# Sequence variants of a minibinder against a GyrI-like protein

The target is a GyrI-like domain-containing protein from Actinomycetota.

Target sequence: MDEVERDSIDVMFIRAADDAAEFGPAFQRLEELVGTRGRKFFGAFYPREKEYHACVQVQDADDPSAVGLESGTLPGGRYLRTRIRGEPPALYERIGPTFEELLKHATPDETRPSIEFYRRQDEIDLLLPVAASNVRPAH

Starting minibinder sequence: MAEAMKEYFAEAVEKFSKEYIEKGASPEGVKKVVEEFTKRHEKLIDRLEKIIEDSILFVLQLVFLPQEMKSAMRKLLEQ

The structures and the effect of each mutation are inferred by computation rather than measured.

Round 1. The p.Leu57Pro variant is predicted to bind the target far more avidly than the starting design. Early in binder helix 3, Leu57 lies against target Phe27, Leu30, Glu31, Thr36 and Phe41, and proline keeps all but Leu30. Farther along, binder Phe64 trades target Phe27 for Ala20. Proline is often comfortable in the first turn of a helix, so its rigid ring may steady the backbone while still covering the patch. This variant becomes the template, the best design so far, on which the next mutation is made.

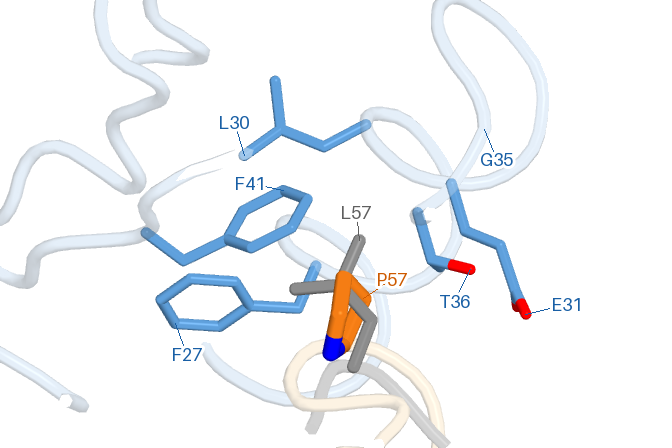
Binder mutation p.Leu57Pro, with the old side chain gray, the new one orange, and target residues including Phe27, Glu31, Thr36 and Phe41 blue. In every panel, a dashed line is a polar contact in that particular model; a bond that most other predictions lack is treated as absent in the text.

Round 2. For p.Phe58Lys, the computed verdict is strongly destabilizing for binding. Phe58, in binder helix 3, only grazes target Glu31, and the lysine variant cannot be placed reliably on the target. So little direct contact is at stake that the charge may instead disturb the binder's own packing. The template keeps Phe58.

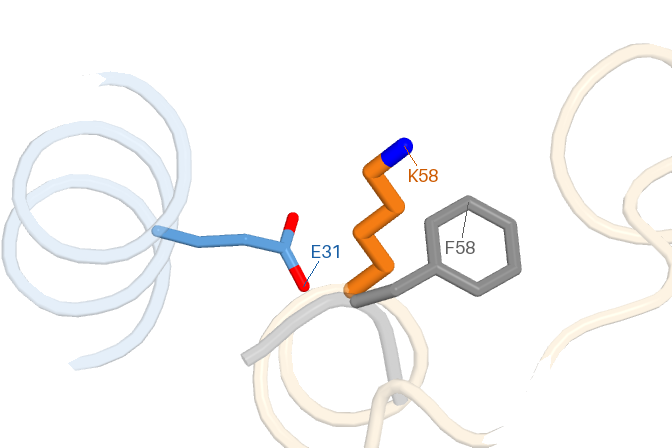
Binder mutation p.Phe58Lys beside target Glu31.

Round 3. Given p.Gln61Asp, predicted binding drops sharply. Gln61, in binder helix 3, rests on target Gln28 and hydrogen-bonds to Glu31, whereas aspartate merely brushes target Gly24 and Gln28. The shorter side chain lacks an amide to donate that bond, and its negative charge is probably unwelcome near the glutamate. Gln61 stays.

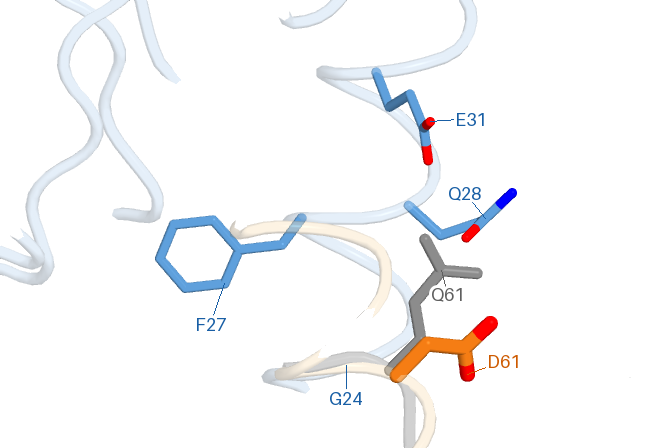
Binder mutation p.Gln61Asp with target Gly24, Phe27, Gln28 and Glu31.

Round 4. With p.Ile56Phe, the modelled interaction loses much of the template's strength. Ile56, at the start of binder helix 3, nestles among target Phe41, Tyr118, Arg120 and Gln121. Phenylalanine keeps only the two aromatic partners, and binder Tyr8 also parts from target Glu93. The site seems to suit a compact, branched side chain better than a broad ring, and Ile56 is retained.

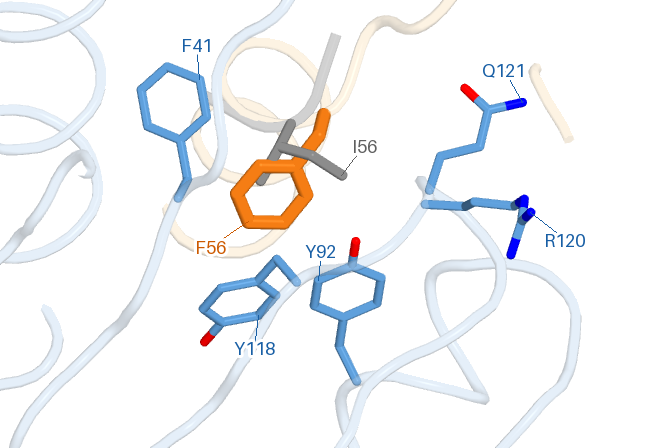
Binder mutation p.Ile56Phe among target Phe41, Tyr118, Arg120 and Gln121.

Round 5. The p.Ala4Leu variant shows essentially unchanged predicted binding. Ala4, in binder helix 1, scarcely reaches target Pro88 and Pro89, while the longer leucine leans on Glu87 in the same target loop. A hydrocarbon set against a charged loop residue plausibly earns little. The template keeps alanine.

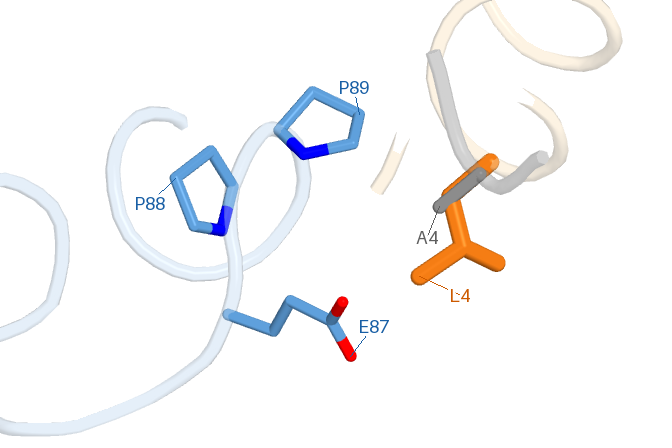
Binder mutation p.Ala4Leu near target Glu87, Pro88 and Pro89.

Round 6. The p.Val59Tyr variant is expected to bind far less avidly than the template. Val59, in binder helix 3, fits between target Pro88, Tyr92 and Gln121. Tyrosine touches only Gln121, and binder Asp54 and Ile56 both stop packing against that residue. The large phenol ring probably cannot occupy the valine's space and displaces its neighbours. Val59 remains.

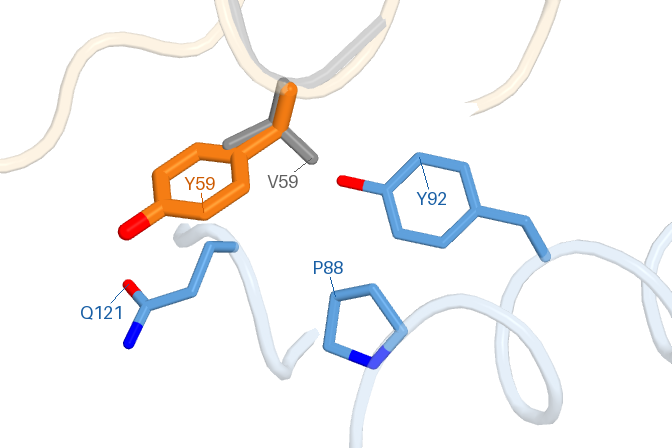
Binder mutation p.Val59Tyr with target Pro88, Tyr92 and Gln121.

Round 7. For p.Val59Phe, the prediction is a large destabilization of binding. Phenylalanine preserves the valine's contacts with target Pro88, Tyr92 and Gln121, but binder Ile56 loses target Gln121 and binder Tyr8 loses target Glu93. Since both aromatic replacements fare badly, bulk is a likelier culprit than the tyrosine hydroxyl. The template again keeps valine.

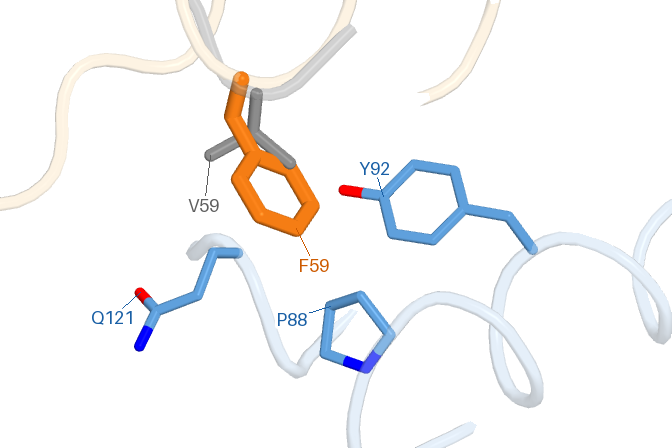
Binder mutation p.Val59Phe with target Pro88, Tyr92 and Gln121.

Round 8. Given p.Phe64Tyr, predicted binding rises. Phe64, in binder helix 3, lies on a helical stretch of the target at Ala20, Phe23 and Gly24. Tyrosine holds Ala20 and Phe23, gives up Gly24, and shows no new hydrogen bond. Its hydroxyl makes the ring tip more polar, but the contacts do not account for the gain. Tyr64 enters the template.

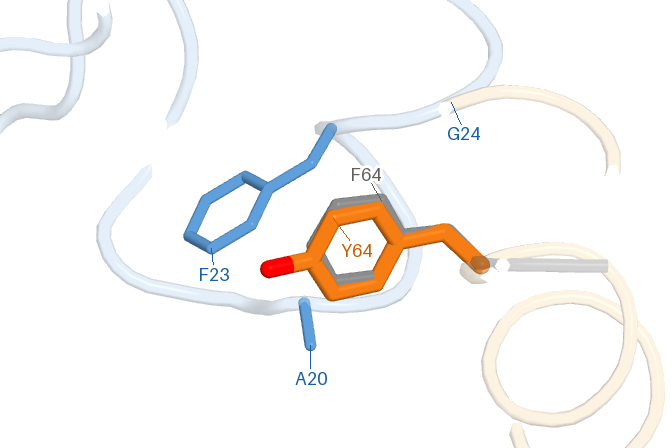
Binder mutation p.Phe64Tyr beside target Ala20, Phe23 and Gly24.

Round 9. With p.Leu60Met, the modelled interaction keeps about the strength of the template. Both side chains reach from binder helix 3 into the aromatic cluster of target Phe27, Tyr92 and Tyr118. Methionine is nonpolar and close to leucine in volume, so it presumably fills the space equally well. Leu60 is left in place.

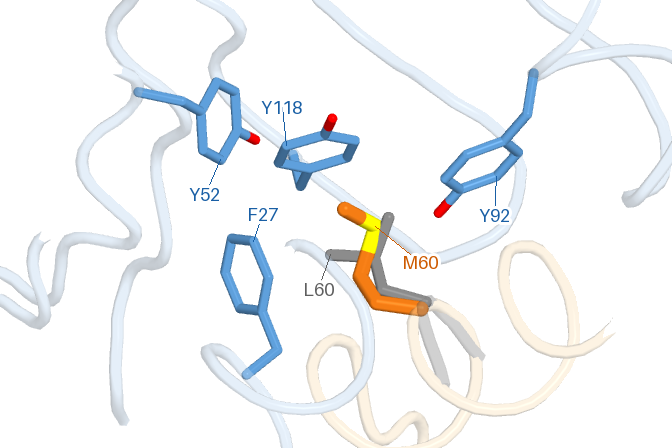
Binder mutation p.Leu60Met among target Phe27, Tyr52, Tyr92 and Tyr118.

Round 10. The p.Ser55Asn variant shows improved predicted binding. Ser55, in the binder loop leading into helix 3, makes only glancing contact with target Glu31, Thr36 and Gln121. Asparagine forms a hydrogen bond to Glu31 and a backbone hydrogen bond with Gln121. The longer amide side chain appears to close a gap that serine cannot, tying the loop to two separate parts of the target. Asn55 is carried forward.

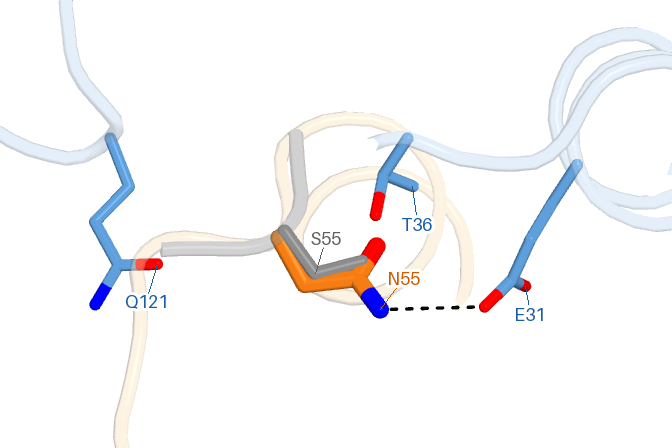
Binder mutation p.Ser55Asn with target Glu31, Thr36 and Gln121.

Round 11. The p.Ile56Leu variant is predicted to bind much less avidly than the template. Leucine meets the same target residues as isoleucine, namely Phe41, Tyr118, Arg120 and Gln121, so the contacts leave the loss unexplained. The two isomers differ in where they branch. Together with round 4, this suggests that the site needs the particular shape of isoleucine as well as its hydrophobicity. Ile56 stays.

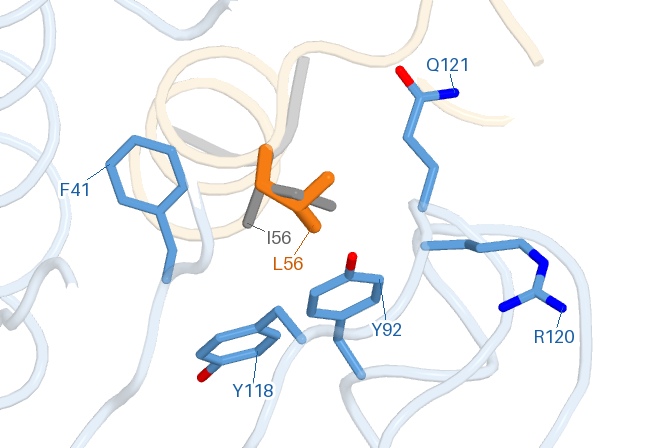
Binder mutation p.Ile56Leu among target Phe41, Tyr118, Arg120 and Gln121.

Round 12. For p.Phe58Leu, the computed verdict is stabilizing for binding. Leucine, like phenylalanine, hardly meets target Glu31, but nearby binder Asp54 gains a salt bridge to target Arg120. The benefit is probably indirect: a smaller residue that remains nonpolar, unlike the lysine of round 2, may let the loop and helix settle more favorably. Leu58 joins the template.

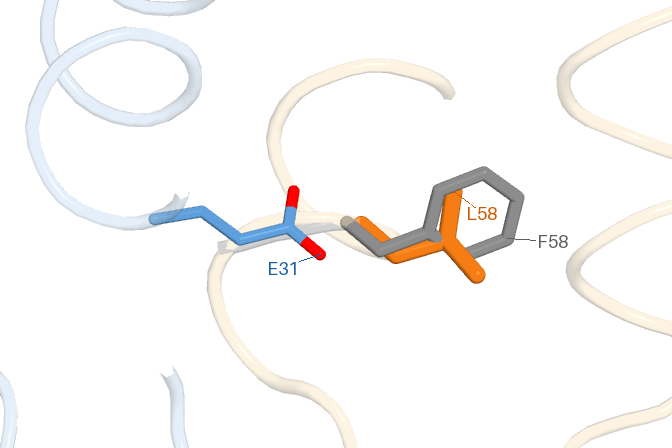
Binder mutation p.Phe58Leu beside target Glu31.

Round 13. Given p.Ile51Asn, predicted binding stays about level. Ile51, in the binder loop after helix 2, just skims target Gln121, and asparagine finds no consistent partner on the target. The salt bridge from binder Asp54 to target Arg120 disappears without evident cost, which argues against that bridge alone explaining round 12. The template keeps Ile51.

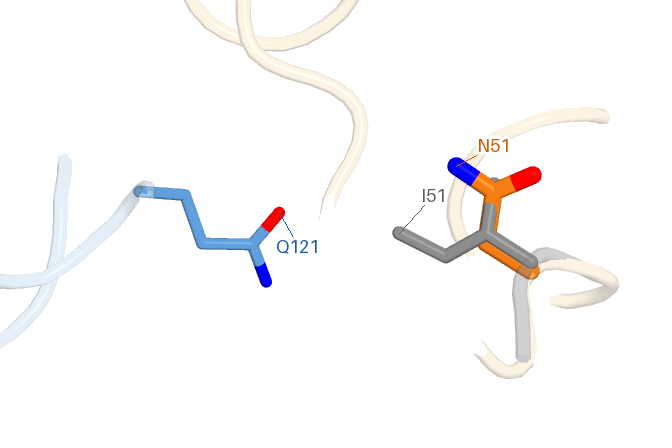
Binder mutation p.Ile51Asn near target Gln121.

Round 14. With p.Tyr64Phe, the modelled interaction roughly matches the template in strength. The ring stays on target Ala20 and Phe23 and regains Gly24, while binder Asp54 loses its salt bridge to target Arg120. Undoing the mutation of round 8 thus costs nothing clear, so the hydroxyl's advantage may depend on the surrounding sequence, which has since changed at binder positions 55 and 58. Tyr64 is retained.

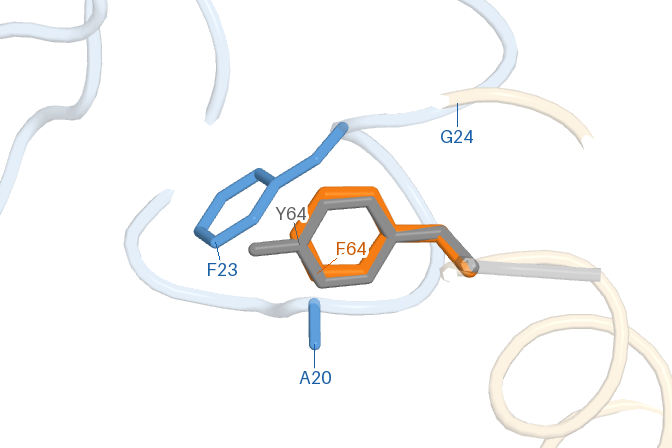
Binder mutation p.Tyr64Phe beside target Ala20, Phe23 and Gly24.

Round 15. The p.Asn55Lys variant shows greatly reduced predicted binding. Lysine keeps the backbone hydrogen bond with target Gln121 but bonds to target Thr36 in place of Glu31. Next door, binder Asp54 loses both its salt bridge to target Arg120 and its hydrogen bond to the Gln121 backbone. Although its charge complements glutamate, lysine seems too long for this spot and may pull the loop out of position. Asn55 remains.

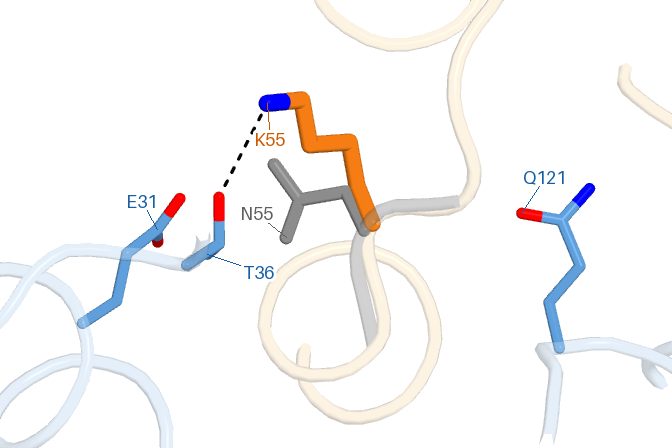
Binder mutation p.Asn55Lys with target Glu31, Thr36 and Gln121.

Round 16. The p.Val63Ile variant is expected to bind about as well as the template. Either residue sits in binder helix 3 against target Pro89 and Tyr92, and with isoleucine, binder Tyr64 also reaches target Gly24. There is apparently room for an extra carbon but little reward for it. The template keeps Val63.

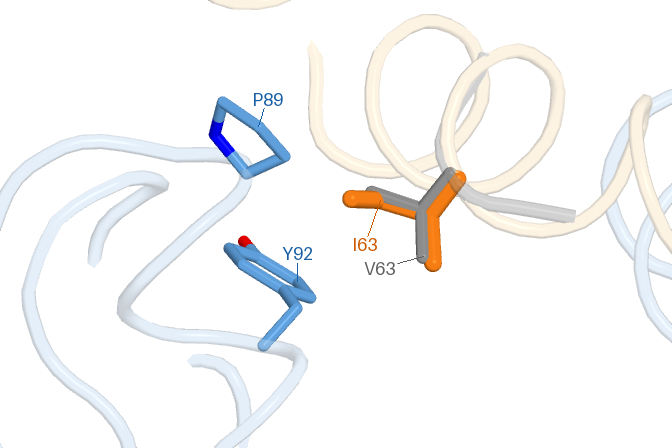
Binder mutation p.Val63Ile beside target Pro89 and Tyr92.

Round 17. For p.Gln67Met, the computed effect on binding is neutral. Gln67, farther along binder helix 3, rests against target Ala20, and methionine does the same. This modest contact seems indifferent to whether the side chain carries an amide or a thioether. Gln67 stays.

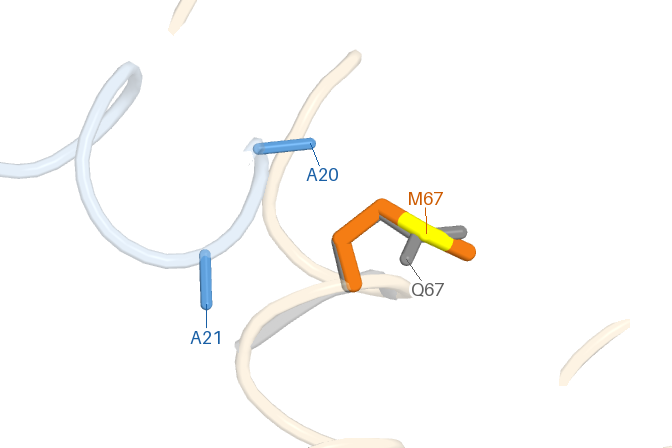
Binder mutation p.Gln67Met near target Ala20 and Ala21.

Round 18. Given p.Arg47Lys, predicted binding holds roughly steady. Arg47 extends from binder helix 2 to form a salt bridge with target Glu31, and lysine reproduces it. A positive charge on a long side chain appears to serve in either form. The template retains Arg47.

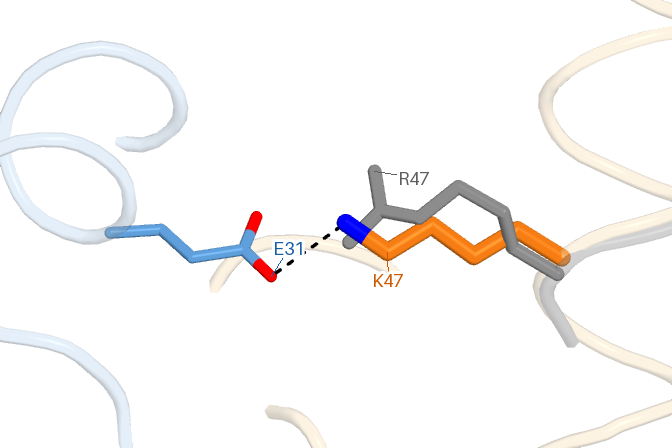
Binder mutation p.Arg47Lys beside target Glu31.

The best design overall is the template established in round 12, p.Ser55Asn/p.Leu57Pro/p.Phe58Leu/p.Phe64Tyr. It is predicted to bind far better than the starting design, and its interface is modelled with confidence.

Final sequence: MAEAMKEYFAEAVEKFSKEYIEKGASPEGVKKVVEEFTKRHEKLIDRLEKIIEDNIPLVLQLVYLPQEMKSAMRKLLEQ

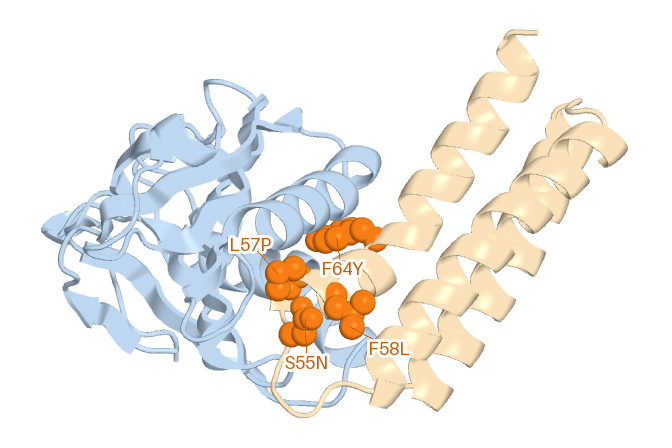
The whole final complex, with the target pale blue, the binder pale orange, and side chains that differ from the start as orange spheres.

Against this target, the predictions favor a binder whose helix 3 presents compact nonpolar side chains to target Phe27, Phe41, Pro88, Tyr92 and Tyr118. Shape matters most near the start of that helix, where binder Ile56, Pro57 and Val59 are preferred, with leucine at 58 in what looks like a supporting role. Later binder positions are more tolerant: 60 accepts leucine or methionine, 63 valine or isoleucine, and 67 glutamine or methionine. At 64, tyrosine does at least as well as phenylalanine.

Around this core, the predictions favor polar partners for target Glu31, supplied by the amides of binder Asn55 and Gln61 and by either arginine or lysine at 47. Binder Asp54 and Asn55 also secure the loop to target Gln121, while binder Met1, Met5 and Tyr8 cover target Glu87 to Pro89. The choices predicted to weaken binding, and so best avoided in the binder, are aromatic rings at 56 or 59, leucine at 56 or 57, lysine at 55 or 58, and aspartate at 61.